The target was thioredoxin from Candidatus Fermentithermobacillaceae bacterium.

Target sequence: MEQLTGATLAIVDFWAPWCGPCKRLAPVFEEVAREATEKYGDRVKFFKVNVDNEGAFAQRHGIMSIPTLIAFAAGKPVDKRPGGTKADLMRWIDKIALDLGLA

Starting nanobody (VHH), numbered sequentially along the chain: QVQLVESGGGLVQAGGSLRLSCAASGSLSSIDLYGWYRQAPGKERELVAAISTDGGGTYYADSVKGRFTISRDNAKNTVYLQMNSLKPEDTAVYYCAAIRKGPLFHYWGQGTQVTVSS

The two are predicted to dock like this:
């Protein structure tokens, strides 16, 4: 997770292989990552955390259910949500980016 | 507090079968899912199969579909992994896990070695 400290905004998808809704979110997350990278360049980065392998990290961030997306700015969590459509996630990221002065 | 004890591992020839057992004890009412994971040397632990406690179904990794079957005996609080048509690449330490979904927490067993000789 040291890669989170290198980005202005990091979007992290907490998931597991046994999680059906997580698997349905995965292609949406990849599409959002491509579109947001075109818009914001390397100021926004996207990561996935498999909670089976990174349990301590998930526990530290109080993951109550999966999928959960957490936005990090300067290594600190600034918002979270349970998933959504491509449009929902783009609006969410755009709002956070605006608040951080990236837009 | 949840305790998990795996058994049934061993050495088997390719093409053979083994049945793994995971005896669960403790505060089990909060457990939503049981899983079998495996870890080969130098690799990350990977999910092999999972079964929900509420009848929501099963999951299998693509590499084991059609060969492995996960099941439960609720009366014995035991989870099984039937492994058929074993291959050398199935060689690993197999771990049982019990998973509470909210808040998310994993309980792990100690593991049982499965070795498949060619």
């Amino acid at each position: 997770m040291e890669q989170l400290t290198g980005a202005t905004l990091a979007i992290v998808d907490f998931w597991a292989p046994w999680c059906g809704p997580c698997k349905r979110l995965a292609p949406v997350f990849e599409e959002v990552a491509r579109e947001a990278t075109e818009k914001y360049g390397d100021r926004v980065k996207f990561f996935k955390v498999n909670v089976d392998n990174e349990g301590a990290f998930a526990q530290r961030h109080g993951i109550m259910s999966i999928p959960t997306l957490i936005a990090f700015a300067a290594g600190k969590p600034v918002d979270k949500r349970p998933g959504g459509t491509k449009a929902d996630l783009m609006r969410w990221i755009d709002k956070i980016a605006l608040d951080l002065g990236l837009a | 507090q949840v305790q998990l004890v795996e058994s049934g591992g061993g050495l088997v020839q390719a093409g053979g079968s083994l049945r793994l057992s995971c005896a669960a004890s403790g505060s089990l009412s909060s457990i939503d899912l049981y899983g079998w994971y495996r870890q080969a040397p130098g690799k990350e632990r990977e999910l092999v199969a999972a079964i929900s406690t509420d009848g929501g179904g099963t999951y299998y990794a693509d590499s084991v579909k059609g060969r492995f079957t996960i099941s439960r005996d609720n009366a014995k609080n035991t989870v099984y992994l039937q492994m058929n048509s074993l291959k050398p690449e199935d060689t690993a330490v197999y771990y049982c896990a019990a998973i509470r979904k909210g808040p998310l927490f994993h309980y792990w067993g100690q593991g049982t070695q499965v070795t498949v000789s060619s």

All structures and binding outcomes described here were computed rather than measured.

## Candidate 1: A50V

With A50V, predicted binding went down. Binder A50, in CDR2, had only grazed the target's W18, whereas the larger valine rested against it. Added nonpolar contact with a tryptophan is often useful, so the contacts did not explain the decline. The starting design remained the parent sequence.

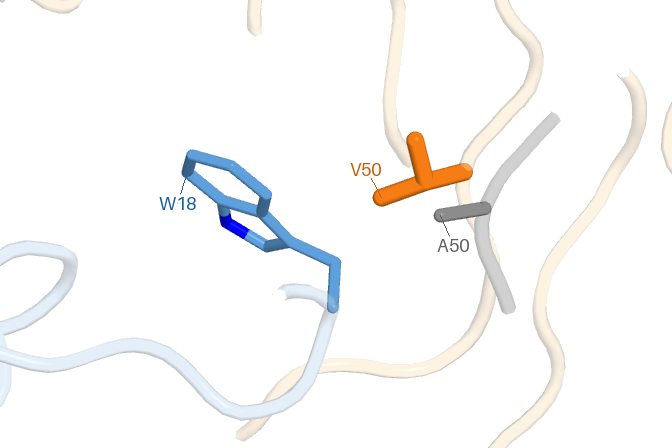
A50V beside target W18, with the old side chain in gray, the new one in orange and the target in blue. Here and below, any dashes link polar atoms that lie close in one sampled model; the text goes by what most predictions agree on, which may be fewer bonds.

## Candidate 2: H106F

H106F amounted to a large downgrade in modelled binding. In CDR3, binder H106 had lain against target V51 and D52 and formed a hydrogen bond to D52. Phenylalanine kept a flat ring but offered no polar atom to the aspartate, a plausible reason why no reliable binding arrangement emerged. The histidine was retained.

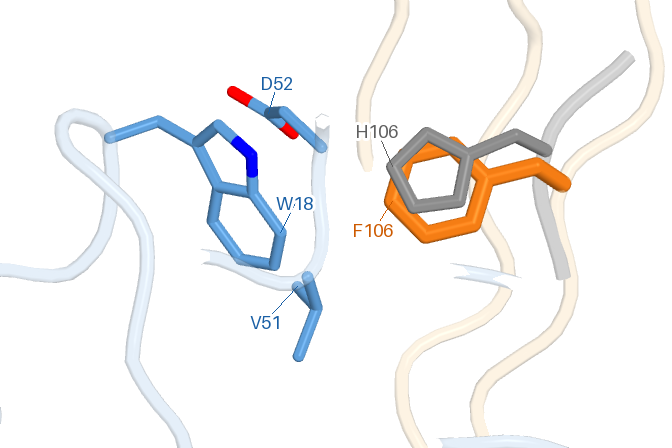
H106F shown with target W18, V51 and D52.

## Candidate 3: I99T

I99T could be called a heavy loser for predicted binding. The binder's I99, also in CDR3, had pressed against target W18, and the variant could not be placed on the target with confidence. Threonine preserved the branched shape but was smaller and more polar, and probably made a poorer partner for the indole ring.

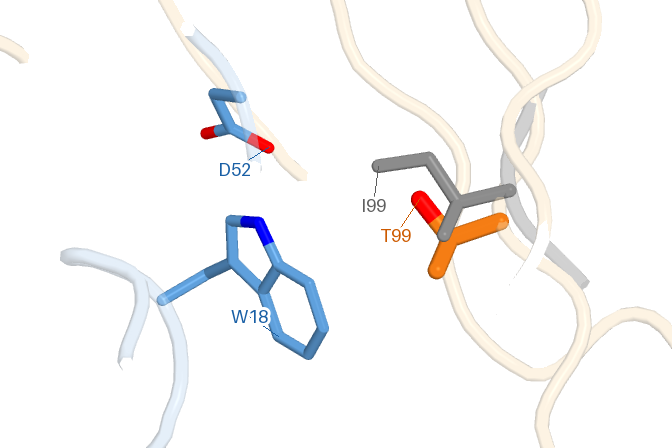
I99T shown with target W18 and D52.

## Candidate 4: L33I+Y59W+P103L

Relative to the parent sequence, L33I+Y59W+P103L was predicted to strongly disfavor complex formation. Each binding loop was altered: L33 in CDR1 had contacted target W18, Y59 in CDR2 target P17, and P103 in CDR3 target M64. The replacements were all hydrophobic but differed from the originals in shape. With no dependable structure for the complex, the loss could not be assigned to any one of them.

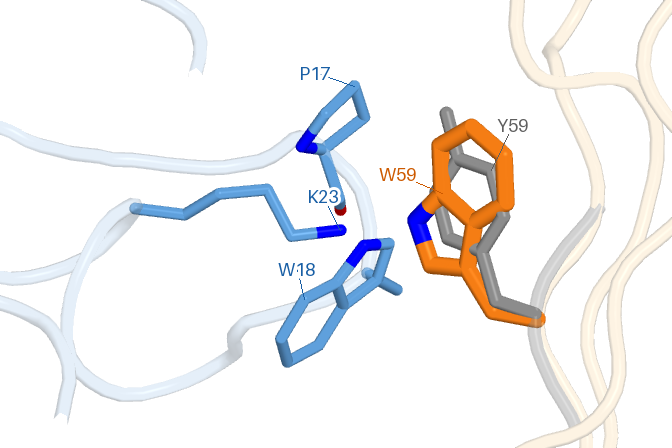
Y59W laid onto the parent's pose, near target P17, W18 and K23.

## Candidate 5: L33T+L104Y+F105L

L33T+L104Y+F105L rendered the binder far less potent in the predictions. In the parent, L33 had touched target W18, and F105 in CDR3 target Q59. Binder L104 had nestled against target W18 and V51 while its backbone hydrogen-bonded to that of target I63. The variant's placement was uncertain. A polar group at position 33 or a bulky ring at 104 may have disturbed the fit around the tryptophan, but neither was tested alone.

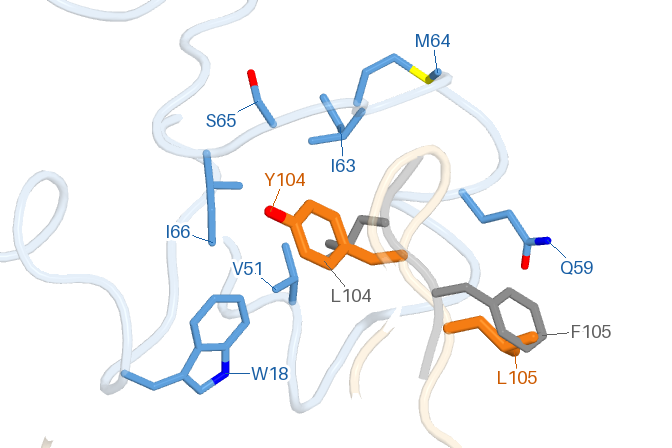
L104Y and F105L among target residues including W18, V51, Q59 and I63.

## Candidate 6: Y59F+P103L+F105S

Y59F+P103L+F105S likely disfavored complex formation, and by a wide computed margin. The original binder residues had met target P17, M64 and Q59, respectively, and no trustworthy contacts could be described for their replacements. Proline restricts the backbone, so its removal may have loosened CDR3, although the accompanying losses of a hydroxyl and an aromatic ring left the cause open.

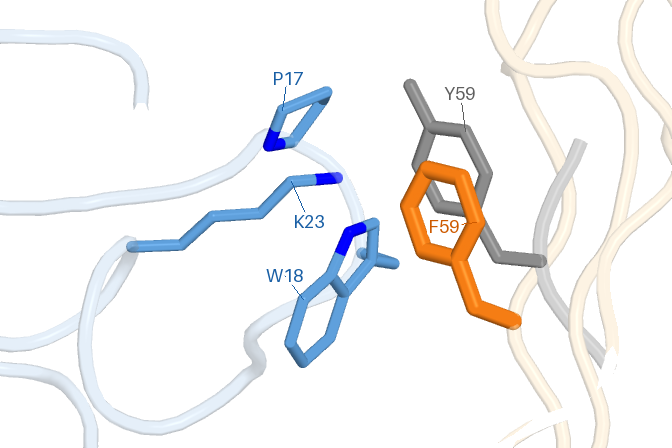
Y59F shown with target P17, W18 and K23.

## Candidate 7: A50L+L104I

With A50L+L104I, predicted binding fell sharply, and no well-defined complex was obtained. A50L enlarged a binder side chain at the edge of target W18, where valine had already been unfavorable. L104I moved a branch point closer to the backbone in a residue that had fitted against target W18 and V51. Either change could have spoiled the fit without making the surface any less hydrophobic.

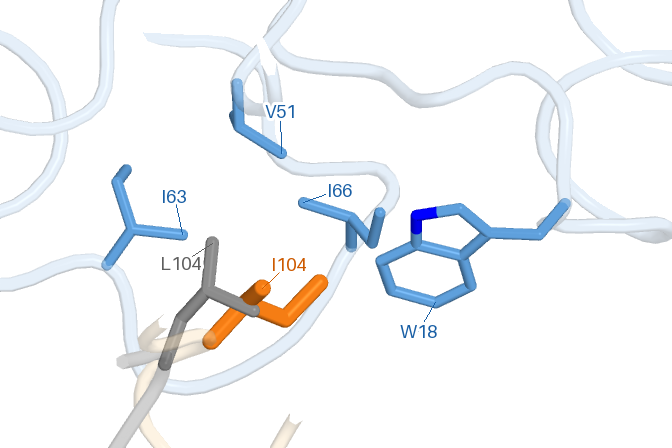
L104I laid onto the parent's pose, near target W18, V51, I63 and I66.

## Candidate 8: I99M+P103I

I99M+P103I represented a severe downgrade in expected binding. Binder I99 had supported target W18, and P103 had leaned on target M64, but the variant had no clear position on the target. A flexible methionine and the loss of the proline ring may have left CDR3 less well shaped for binding. The starting design was still the parent sequence.

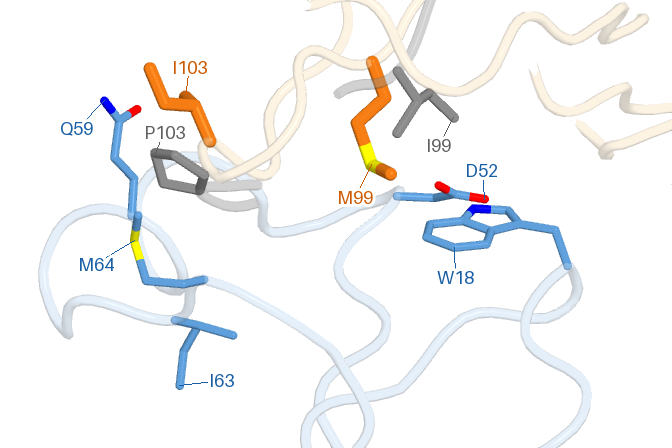
I99M and P103I with target residues including W18, D52 and M64.

## Candidate 9: Y59F+G102A+F105H

Y59F+G102A+F105H counted as a winner for predicted binding. Binder F59 kept the contact with target P17, and A102 in CDR3, like the glycine before it, only brushed target M64. H105 gave up the contact with target Q59 and found no stable replacement. Meanwhile, the backbone hydrogen bond from binder L104 shifted from target I63 to the backbone of M64.

That shift suggested a reseating of CDR3, though no single substitution could be credited. Evidently, neither the hydroxyl at binder position 59 nor the contact at 105 was indispensable. All three substitutions entered the parent sequence.

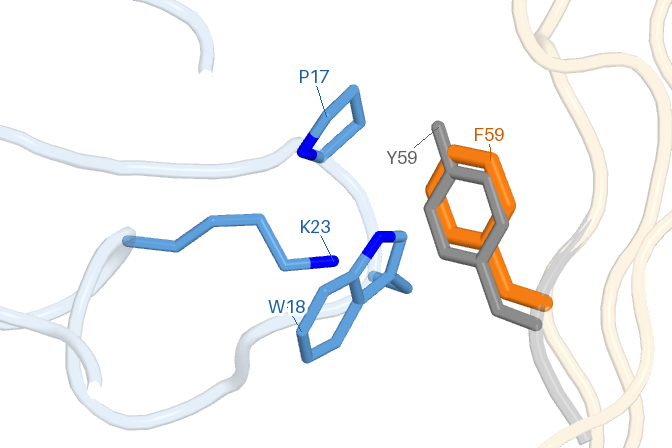
Y59F beside target P17, W18 and K23.

## Candidate 10: I99Y+P103Y+L104N

Compared with the new parent sequence, I99Y+P103Y+L104N appeared to greatly disfavor the modelled complex. The replaced binder residues had formed a nonpolar surface against target W18, V51 and M64. Large rings and a polar amide changed both its contour and its chemistry, which may explain why no convincing bound structure was found. The substitutions were discarded.

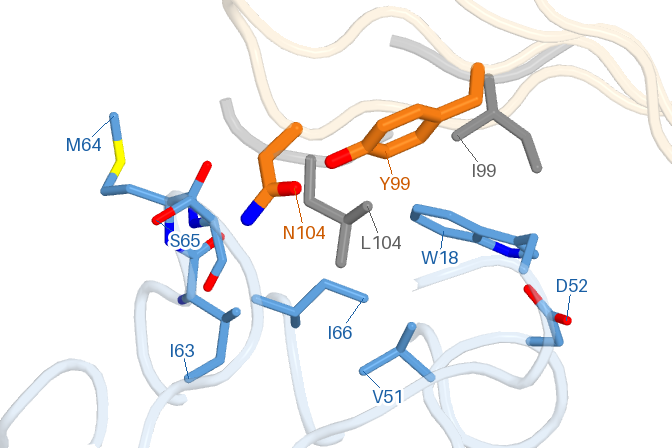
L104N and I99Y laid onto the parent's pose, with target residues including W18, V51, D52 and M64.

## Candidate 11: L33F+L104I+H106R

L33F+L104I+H106R made the binder much less potent, as computed. Binder L33 and L104 had both bordered target W18, while H106 had hydrogen-bonded to target D52. Arginine can pair with aspartate, but the variant's orientation was too uncertain to show such a pair. Any benefit of the charge could have been masked by the reshaping of the other side chains.

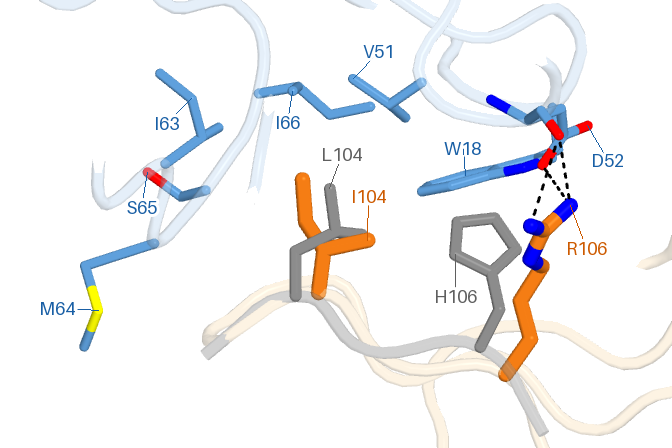
L104I and H106R with target residues including W18, V51, D52 and M64.

## Candidate 12: F59E+A102L

F59E+A102L likely favored complex formation, according to the predictions. At binder position 59, ring contact with target P17 gave way to a salt bridge between the new glutamate and K23, in a target helix. At position 102, leucine settled against target M64, which alanine had scarcely reached.

Both changes made chemical sense, one matching opposite charges and the other bringing nonpolar side chains together, but their contributions were not separated. Both were carried into the parent sequence.

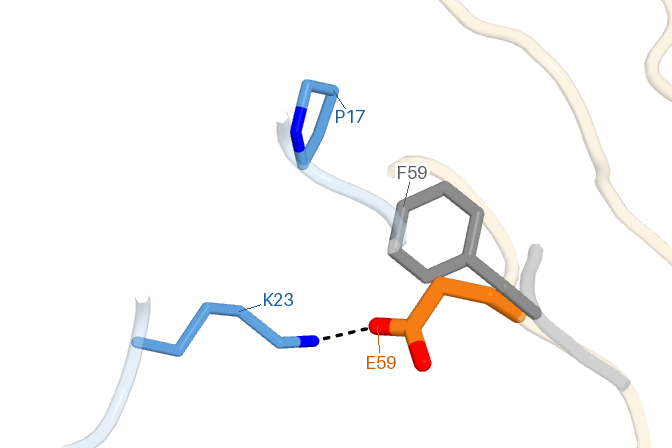
F59E shown with target P17 and K23.

## Candidate 13: K101A+L102I+L104I

With K101A+L102I+L104I, expected binding dropped steeply. In CDR3, A101 still touched target W18, as lysine had, while I102 lay against target S65 instead of M64. Binder I104 kept its contacts with target W18 and V51 but lacked the backbone hydrogen bond to M64.

Isoleucine branches next to the backbone and may have distorted the loop, and alanine offered less surface than the long lysine chain. Every candidate containing L104I had fared poorly, though always alongside other substitutions.

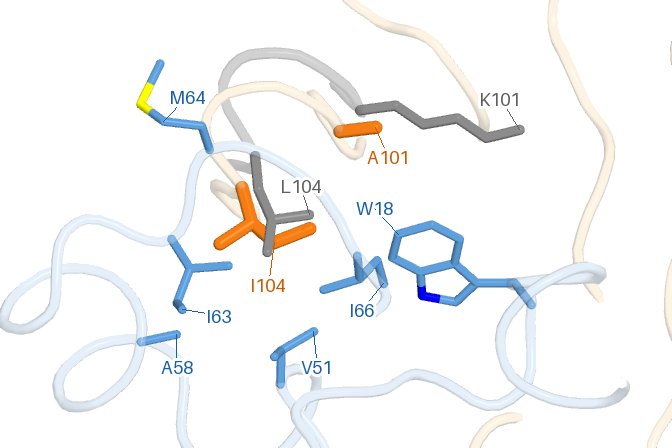
L104I and K101A with target residues including W18, V51, I63 and M64.

## Candidate 14: H106F

H106F, now made in the updated parent sequence, was again a major downgrade in predicted binding. This time the contacts could be read: phenylalanine sat against target V51 and D52 as histidine had, but the hydrogen bond to D52 was gone. Because the substitution stood alone, it suggested that this site needed a polar partner as well as a ring.

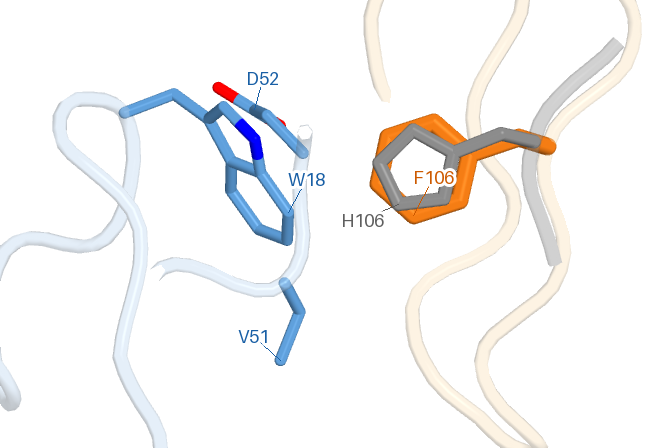
H106F beside target W18, V51 and D52.

## Candidate 15: L33Y+L102S+L104M

L33Y+L102S+L104M qualified as a decisive loser for modelled binding. In the parent, L33 had met target W18, L102 target M64, and L104 both of these as well as target V51. No reliable geometry emerged for the variant. Exchanging these leucines for a bulky ring, a small alcohol and a flexible thioether probably degraded the nonpolar fit, and the parent sequence was kept.

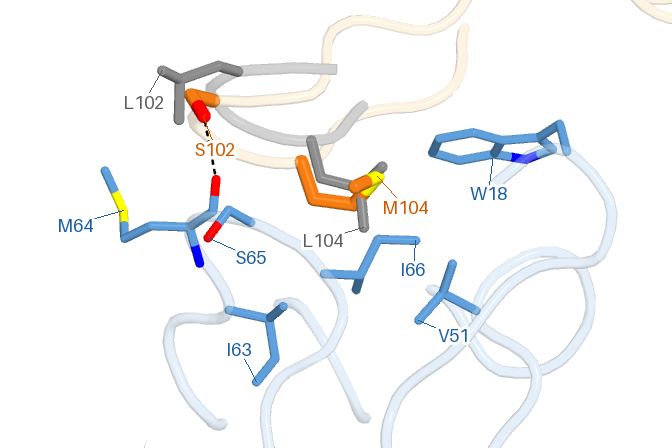
L104M and L102S with target residues including W18, V51, M64 and S65.

## Candidate 16: H106Y

Relative to the parent sequence, H106Y was predicted to favor complex formation. Tyrosine preserved the histidine's contacts with target V51 and D52, including the hydrogen bond to D52. It also reached target W18, lying against it and hydrogen-bonding to it.

Phenylalanine, which differs from tyrosine only by the hydroxyl, had done far worse in the same parent. The hydroxyl was therefore the likely source of the advantage, and H106Y was adopted.

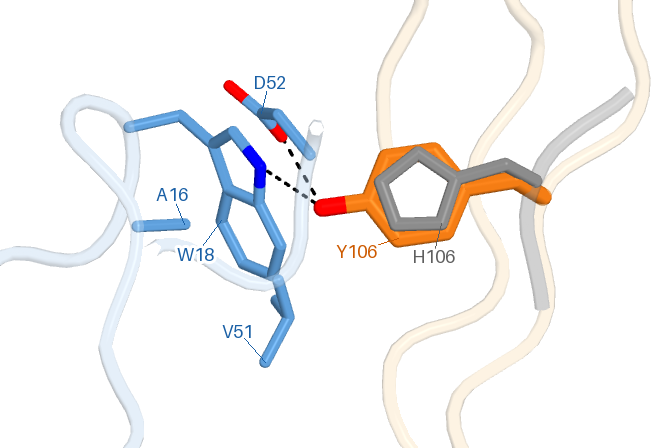
H106Y shown with target A16, W18, V51 and D52.

## What the predictions favored

Candidate 16 was the best design overall. It carried Y59E+G102L+F105H+H106Y relative to the starting nanobody, and its predicted binding was far better, with a confidently modelled interface.

Final sequence: QVQLVESGGGLVQAGGSLRLSCAASGSLSSIDLYGWYRQAPGKERELVAAISTDGGGTEYADSVKGRFTISRDNAKNTVYLQMNSLKPEDTAVYYCAAIRKLPLHYYWGQGTQVTVSS

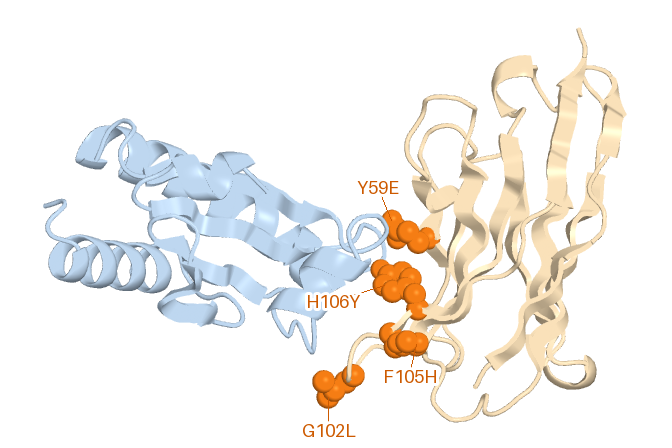
The final complex, with the target in pale blue, the binder in pale orange and side chains that differ from the start as orange spheres.

The predictions favored a closely fitted nonpolar surround for target W18, supplied by binder L33, L47, I99, L104 and the long side chain of K101. Binder L104 also contacted target V51 and joined its backbone to that of M64 by a hydrogen bond, while binder P103 rested on M64. Leucine was accommodated at binder position 102, although its contact with M64 was not evident in the final complex, and position 105 needed no steady contact.

Polar recognition centered on target D52, which hydrogen-bonded to binder Y106 and framework Y37. Framework R45 added hydrogen bonds to the D52 backbone and to target N53. Binder position 106 was best served by a ring able to hydrogen-bond, with tyrosine ahead of histidine. An acidic residue at binder position 59 complemented target K23, whereas binder E44 remained near the like-charged target E54, a possible liability that went untested.

The predictions argued against a purely nonpolar ring at binder position 106, threonine at 99 and enlargement of A50. Replacing L33, P103 or L104 was also consistently unfavorable, though tried only in combinations. Overall, they favored preserving the side-chain shapes around the target's W18 and giving its D52 and K23 complementary polar partners.